The target was an N-terminal domain-containing protein from Sulfurimonas sp., possibly a single domain of it.

Target sequence: MQTQNNNTTEQRHYRKTVIELYTEAVDKVTSSRLSAQQVSASGNNFTGLNNNILANAQKELGYKSNVWFTEKQMQEQNLVQIDEDNYGVILFSTYLKDIEGTNRKEKALRFYKVFNKDALETIPL

Starting nanobody, numbered sequentially along the chain: QVQLVESGGGLVQAGGSLRLSCAASGSISSDANVGWYRQAPGKQRELVAAIFGPDLTYYADSVKGRFTLSRDNAKNTVYLQMNSLKPEDTAVYYCNVDDSEFYWGQGTQVTVSS

Co-folded model of the target and the binder:
């Protein structure tokens, strides 16, 4: 089954389903066994698979910070990637998706990107 | 520390049924992702069935219509009903829970003879 995340053209260009990405992430974190606590820009702890994805990424990419920003949080705080080729780290969540032609919603699995604080810089005024 | 214990594996003839259970030693939230993976010798582990959050189900194409995943939150137990089993279903089956922490069971062998 293929789930369309955020209904953007950019997400469709990955050529992998959300399930394929989820399974790859599971395999990677299972191999690394890293679980050091990671924190969102809003101060909330990541949990489960998402925490372990970030713990692994922190070590692999050499980040000292355990704080991670979504693209929305970067925009709210006027932050951009230091390296424009940094595509971030993929995390997973569920969300309520509109059922087309109705006013009802259904759950769907999606992925989204987060960026380590060490990979970000403030946009000048 | 939650531990996951799988049971219900064994040897069965093609066309038969097995019911796998995965019992957690502690509380698992209703929003946890739960699933069954399998790994045959010499192959990569594959996701067989999952519940993402409380009610979003997924089945691999190879098992759709034959396998049914369910959970009993009061018992902290996840079930995989496997019907119309085929030799290709032979594998070690692992339970996985993605909750406050990320847990694996030890695995249970399912062997389907022709």
């Amino acid at each position: 089954m293929q789930t369309q995340n955020n209904n953007t053209t950019e997400q469709r260009h990955y050529r992998k389903t959300v399930i394929e990405l989820y399974t790859e992430a599971v395999d990677k974190v299972t191999s690394s066994r890293l679980s050091a606590q990671q924190v969102s820009a809003s101060g909330n702890n990541f949990t489960g698979l998402n925490n372990n994805i970030l713990a692994n990424a922190q070590k692999e990419l050499g980040y000292k910070s355990n704080v991670w920003f979504t693209e929305k949080q970067m925009q709210e705080q006027n932050l951009v990637q230091i390296d424009e080729d940094n595509y971030g780290v993929i995390l997973f969540s569920t969300y309520l998706k509109d059922i087309e032609g109705t006013n009802r919603k259904e759950k769907a699995l999606r992925f989204y990107k987060v960026f380590n604080k060490d990979a970000l810089e403030t946009i000048p005024l | 520390q939650v531990q996951l214990v799988e049971s219900g594996g064994g040897l069965v003839q093609a066309g038969g049924s097995l019911r796998l259970s995965c019992a957690a030693s502690g509380s698992i939230s209703s929003d946890a992702n739960v699933g069954w993976y399998r790994q045959a010798p010499g192959k990569q582990r594959e996701l067989v069935a999952a519940i993402f959050g409380p009610d979003l189900t997924y089945y691999a194409d190879s098992v759709k219509g034959r396998f049914t995943l369910s959970r009993d939150n009061a018992k902290n137990t996840v079930y995989l009903q496997m019907n119309s089993l085929k030799p290709e279903d032979t594998a070690v089956y692992y339970c996985n829970v993605d909750d406050s922490e990320f847990y694996w069971g030890q695995g249970t062998q399912v062997t389907v003879s022709s």

All structures and effects on binding below are a prediction model's estimates, and none was measured.

## Mutant 1: F52S/D98Y

Taken together, F52S/D98Y appeared in the predictions to strongly disfavor binding. In the parent sequence (the best design so far), F52 of CDR2 lay against target I19, Y22 and L109. D98 of CDR3 hydrogen-bonded to target Y22 and to the backbone of L49, whose side chain it also touched. The mutant could not be placed reliably on the target, and either substitution could have been responsible.

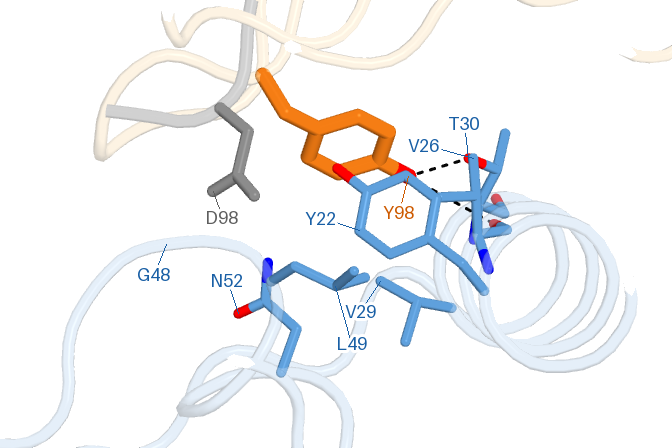
D98Y near target Y22, V26, G48 and L49, with the old side chain in gray, the new one in orange and target residues in blue. These views use one predicted model apiece and draw its polar contacts as dashes; the text goes by what most predictions agree on, which may be fewer bonds.

## Mutant 2: F52R/D98E

In simulations of the complex, F52R/D98E was predicted to bind far less favorably than the parent sequence. Again no dependable binding position emerged. Arginine brought a charge to a largely hydrophobic contact, while glutamate moved the carboxylate outward by one carbon; their effects could not be separated.

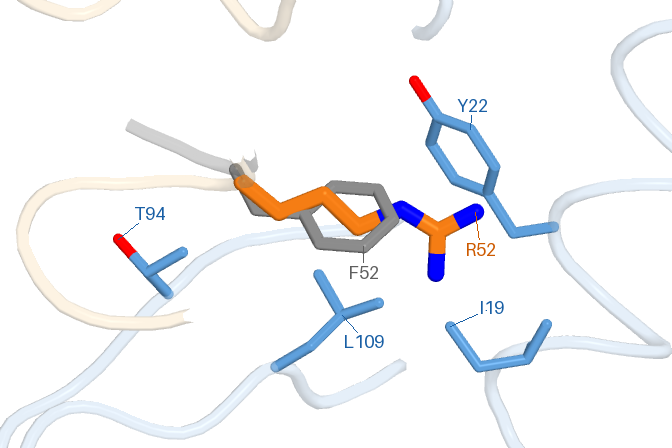
F52R laid onto the earlier design's pose, with target I19, Y22, T94 and L109.

## Mutant 3: Y58Q

The predicted grip of Y58Q on the target was much looser than before. This CDR2 position rested against target I19 with either side chain, so no lost contact explained the drop. A flexible, polar glutamine may have covered the isoleucine less well than the tyrosine ring.

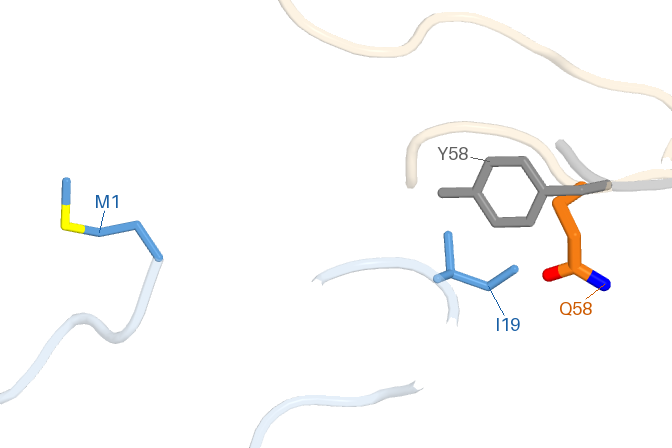
Y58Q with target M1 and I19.

## Mutant 4: D98E

The model indicated that D98E greatly weakened the interface. Where aspartate had hydrogen-bonded to target Y22 and the L49 backbone, glutamate left the complex without a reliable arrangement. Since the charge was unchanged, side-chain length and geometry probably mattered. This substitution alone could also have accounted for mutant 2.

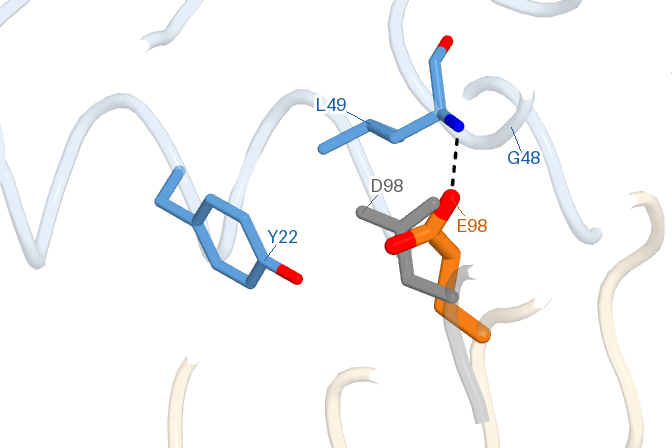
D98E with target Y22, G48 and L49.

## Mutant 5: Y58F/D99R

Were the binder to take on Y58F/D99R, the expected result would be a loss of binding. F58 still met target I19 and also reached M1, while R99 in CDR3 kept the backbone hydrogen bond to target G48.

The surrounding contacts shifted more. Binder R45 gained a hydrogen bond to target T30, binder F102 reached T30, and binder W104 met target R33 while leaving V26. The binder also lost its D98 bond to target Y22 and its L56 contact with target L109. Those losses may have outweighed the gains, but could not be traced to either substitution.

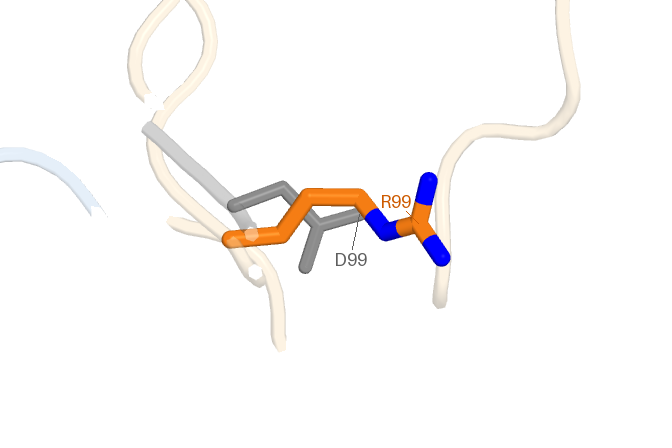
D99R, with no target residue close enough to be drawn.

## Mutant 6: S100P/F102I

S100P/F102I, when placed in the parent sequence, shifted predicted binding very unfavorably. In CDR3, S100 had made a backbone hydrogen bond to target G48, and F102 had nestled among target V26, V29, G48 and L49. Proline lacks a backbone NH and restricts the loop, while isoleucine offers less surface than phenylalanine. Either might explain why no trustworthy complex was found.

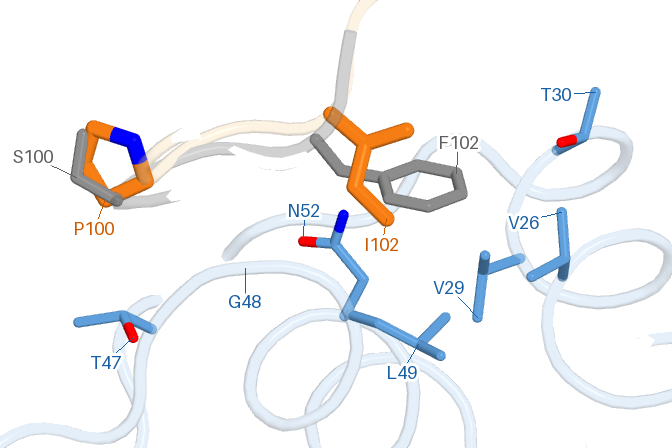
S100P/F102I with target V26, V29, T47, G48 and L49.

## Mutant 7: S100M/E101A

As a pair, S100M/E101A appeared to favor binding in the model. M100 preserved the backbone bond to target G48 and added side-chain packing against target T47. Binder position 101 only grazed G48 before and after. The added packing or the removal of a negative charge could have helped. This mutant became the parent sequence.

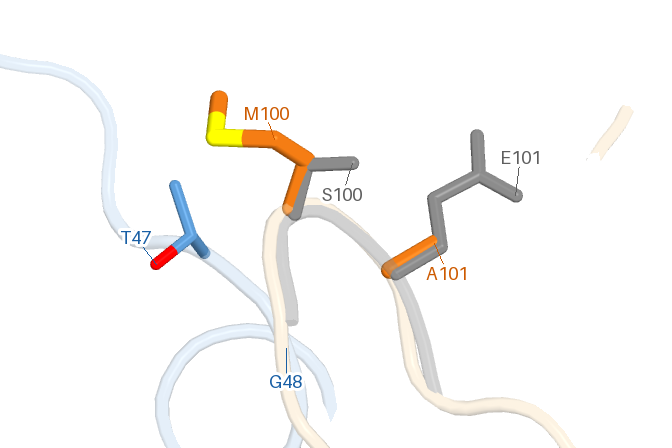
S100M/E101A with target T47 and G48.

## Mutant 8: P54G

In the simulated complex, P54G was predicted to bind more favorably than the parent sequence. By this stage the CDR2 proline only brushed target K107, and glycine made no consistent contact. However, neighboring binder G53 gained a backbone hydrogen bond to K107, suggesting that a more flexible turn could settle against the target. P54G was carried forward.

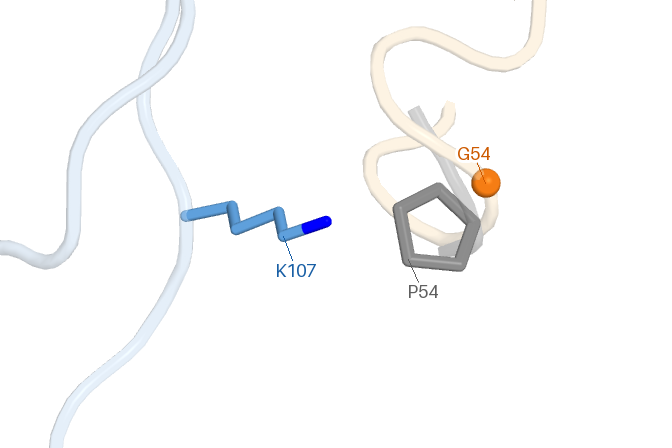
P54G with target K107.

## Mutant 9: M100K

The modelled grip of M100K was about as tight as before. Lysine gave up the packing against target T47 but retained the backbone bond to G48. The T47 contact therefore seemed dispensable, which cast doubt on it as the reason for mutant 7's gain. The parent sequence kept M100.

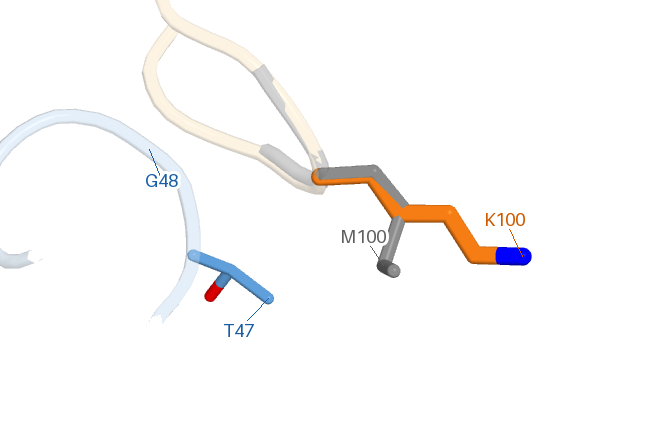
M100K with target T47 and G48.

## Mutant 10: Y58E/D98E

According to the model, Y58E/D98E severely weakened the interface. E58 still touched target I19, though it set a charge beside a hydrophobic side chain. E98 reproduced the aspartate's contacts with target Y22 and L49 and also touched G48, while binder N33 gained a hydrogen bond to Y22.

However, target G48 lost its backbone bond to binder D99 and its packing against binder F102. The longer glutamate may have displaced CDR3, although E58 could also have contributed to the drop.

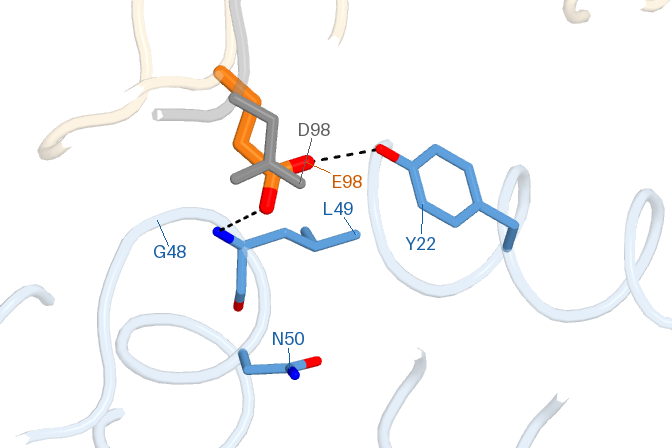
D98E with target Y22, G48, L49 and N50.

## Mutant 11: N33S/A101G

Giving the binder N33S/A101G was predicted to bring essentially no change in binding. Position 33 in CDR1 only skimmed target Y22 with either residue, as position 101 did target G48. Binder framework residue L47 gained a contact with target T23, without evident benefit. Neither substitution was kept at this point.

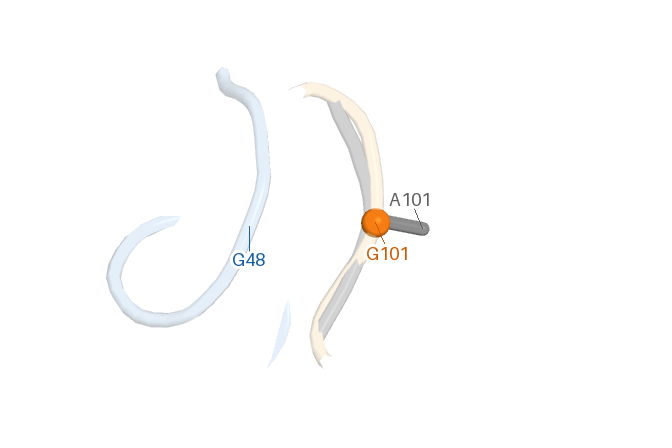
A101G with target G48.

## Mutant 12: F52W/D99Y

Introduced into the parent sequence, F52W/D99Y moved computed binding in an unfavorable direction. W52 kept the packing against target I19, Y22 and L109, and Y99 kept the backbone bond to G48. The tryptophan also hydrogen-bonded to target Y22, while binder D98 lost its bond to that residue. This exchange may have been a poor one, but a cost from replacing D99 was equally possible.

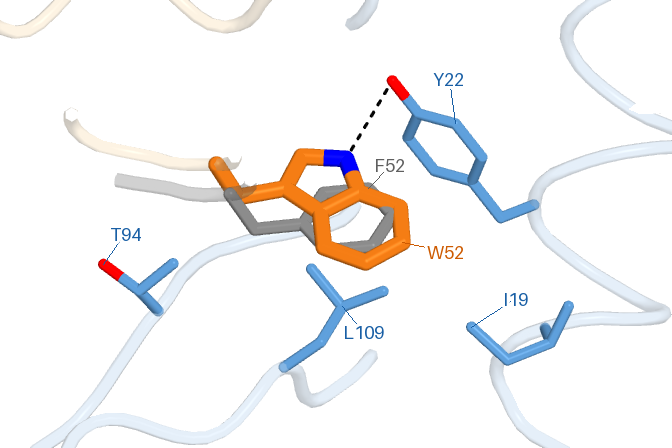
F52W with target I19, Y22, T94 and L109.

## Mutant 13: D98V

Taken on its own, D98V appeared to strongly disfavor binding in the model. Valine touched target G48 and L49, but its side chain could not hydrogen-bond to Y22 or the L49 backbone. Although binder N33 picked up a bond to Y22, binder Y37 left target V26, and the backbone bonds from binder G53 to target K107 and from binder M100 to target G48 disappeared. The aspartate thus seemed to help position the whole interface.

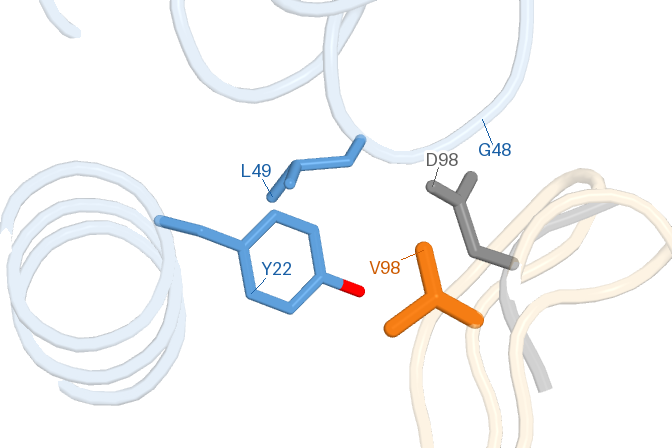
D98V with target Y22, G48 and L49.

## Mutant 14: D55S/A101G

Simulations predicted that D55S/A101G would bind more favorably than the parent sequence. D55 in CDR2 had packed against target K107 and formed a salt bridge with it, whereas serine made only glancing contact. Position 101 remained marginal to target G48. Elsewhere, binder N33 gained a hydrogen bond to target Y22, and binder L47 met target T23.

The salt bridge was evidently expendable, perhaps because exposed charges are already well satisfied by water. A101G had brought no gain alongside N33S, which hinted at a role for D55S, but neither was tested alone. Both entered the parent sequence.

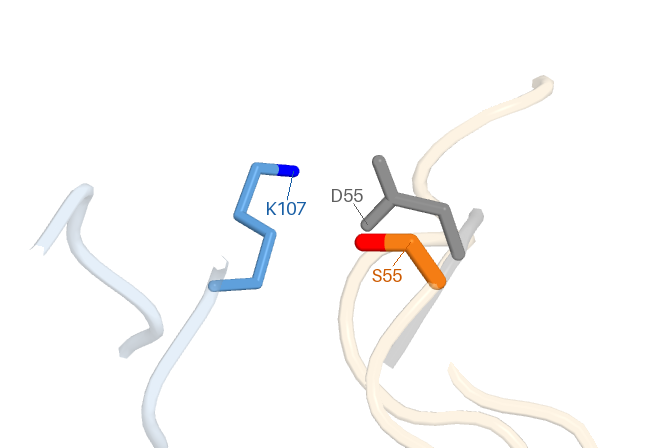
D55S with target K107.

## Mutant 15: Y58W/D98R

The computed grip of Y58W/D98R was far looser than before, and the model found no convincing placement. Tryptophan enlarged the ring that had rested on target I19. Arginine replaced a short hydrogen-bond acceptor with a long, positive donor, probably a poor partner for the backbone NH of target L49. Given the earlier results at position 98, little could be concluded about W58.

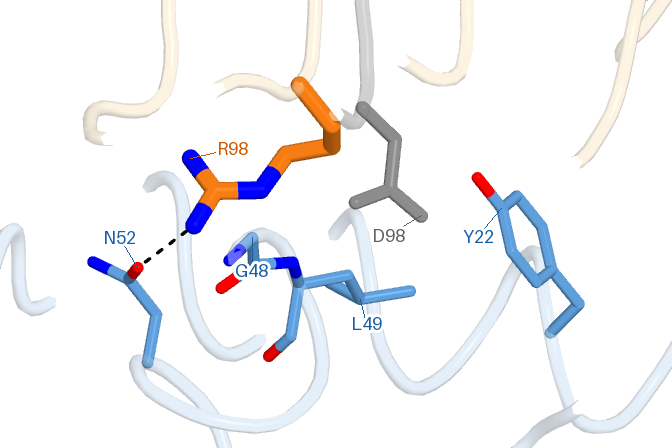
D98R with target Y22, G48, L49 and N52.

## Mutant 16: L56I

The model suggested that L56I left the interface essentially intact. Both CDR2 side chains lay along the target strand at K107, A108 and L109, which apparently accepted either branching pattern. Binder L47 lost its contact with target T23 at no clear cost. The parent sequence retained L56.

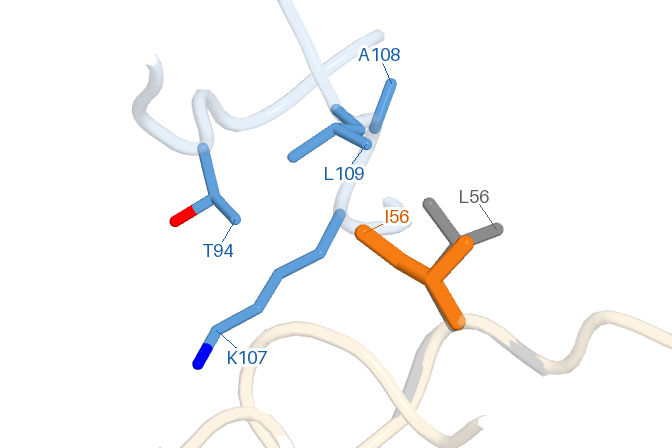
L56I with target T94, K107, A108 and L109.

## Mutant 17: D31R/D99N

Adopting D31R/D99N was expected to cost the binder affinity. D31 in CDR1 had lightly touched target K107, whereas arginine made no stable contact, possibly because like charges repelled. N99 kept the backbone bond to target G48, but binder N33 and L47 lost their contacts with target Y22 and T23, respectively. Every replacement of D99 had accompanied a predicted decline, though always with a second substitution.

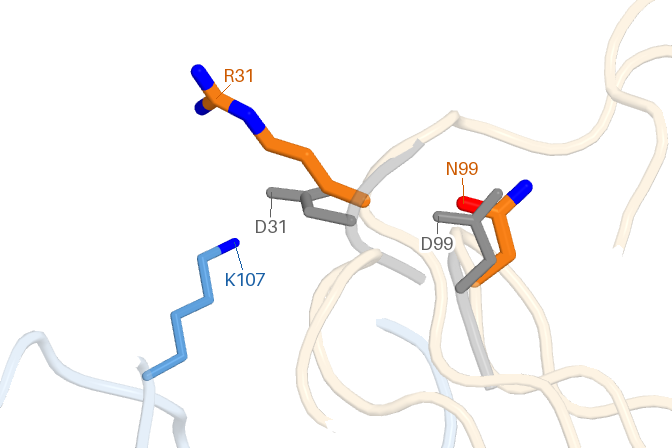
D31R/D99N with target K107.

## Mutant 18: F52Y

Placed in the parent sequence, F52Y left predicted binding about where it was. The ring still covered target I19, Y22 and L109, so the added hydroxyl seemed tolerated. Binder N33 gained packing against target Y22, while binder L47 left target T23. F52 was retained.

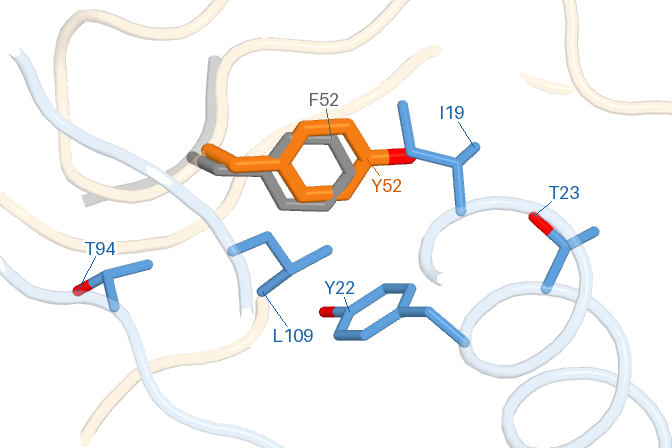
F52Y with target I19, Y22, T23 and L109.

## Mutant 19: F52V

By itself, F52V appeared to disfavor binding heavily in the predictions. Valine reached only target L109, losing I19 and Y22. Target K107 lost its contacts with binder G53 and L56 and instead packed against binder D31, forming a salt bridge. Binder N33 packed against target Y22, and binder L47 left target T23. Valine was presumably too small to span the patch and hold CDR2 in place.

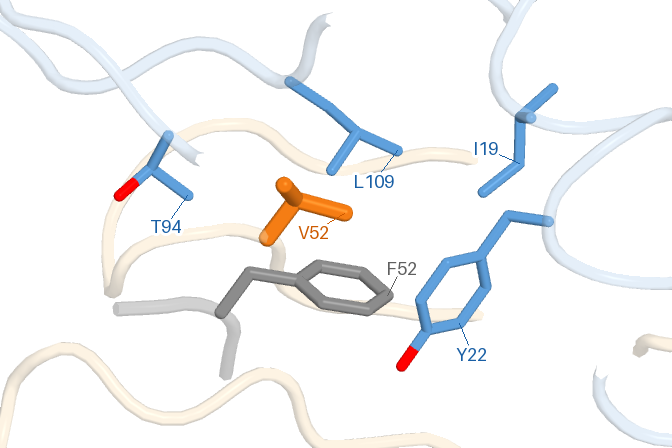
F52V with target I19, Y22, T94 and L109.

## The resulting design and the target's preferences

The best design was mutant 14, which differed from the start by P54G/D55S/S100M/E101G. It was predicted to bind far better than the starting nanobody, with a confidently modelled interface.

Final sequence: QVQLVESGGGLVQAGGSLRLSCAASGSISSDANVGWYRQAPGKQRELVAAIFGGSLTYYADSVKGRFTLSRDNAKNTVYLQMNSLKPEDTAVYYCNVDDMGFYWGQGTQVTVSS

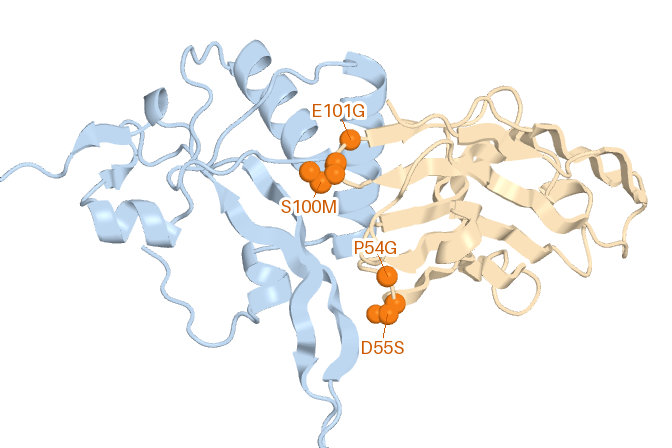
The whole final complex, with the target in pale blue, the binder in pale orange and side chains that differ from the start as orange spheres.

The predictions favored aspartate at binder position 98, hydrogen-bonded to target Y22 and the L49 backbone, and a phenylalanine or tyrosine at 52 spanning target I19, Y22 and L109. They also favored tyrosine at 58 against target I19, and accepted leucine or isoleucine at 56 along target K107 to L109. Binder Y37, F102 and W104 covered the target helix around V26 to T30, though none was varied alone.

Binder positions 99 and 100 held target G48 through the backbone, with methionine and lysine about equally suitable at 100; keeping D99 was the cautious choice. The predicted gains came with glycine at 54, which seemed to let G53 bond to target K107, and with combinations that placed small, uncharged residues at 55 and 101.

The model argued most clearly against lengthening D98 or making it nonpolar, shrinking F52, and replacing Y58 with a flexible polar residue. Proline at 100 and isoleucine at 102 were disfavored as a pair, and a salt bridge to target K107 did not appear worth pursuing for its own sake.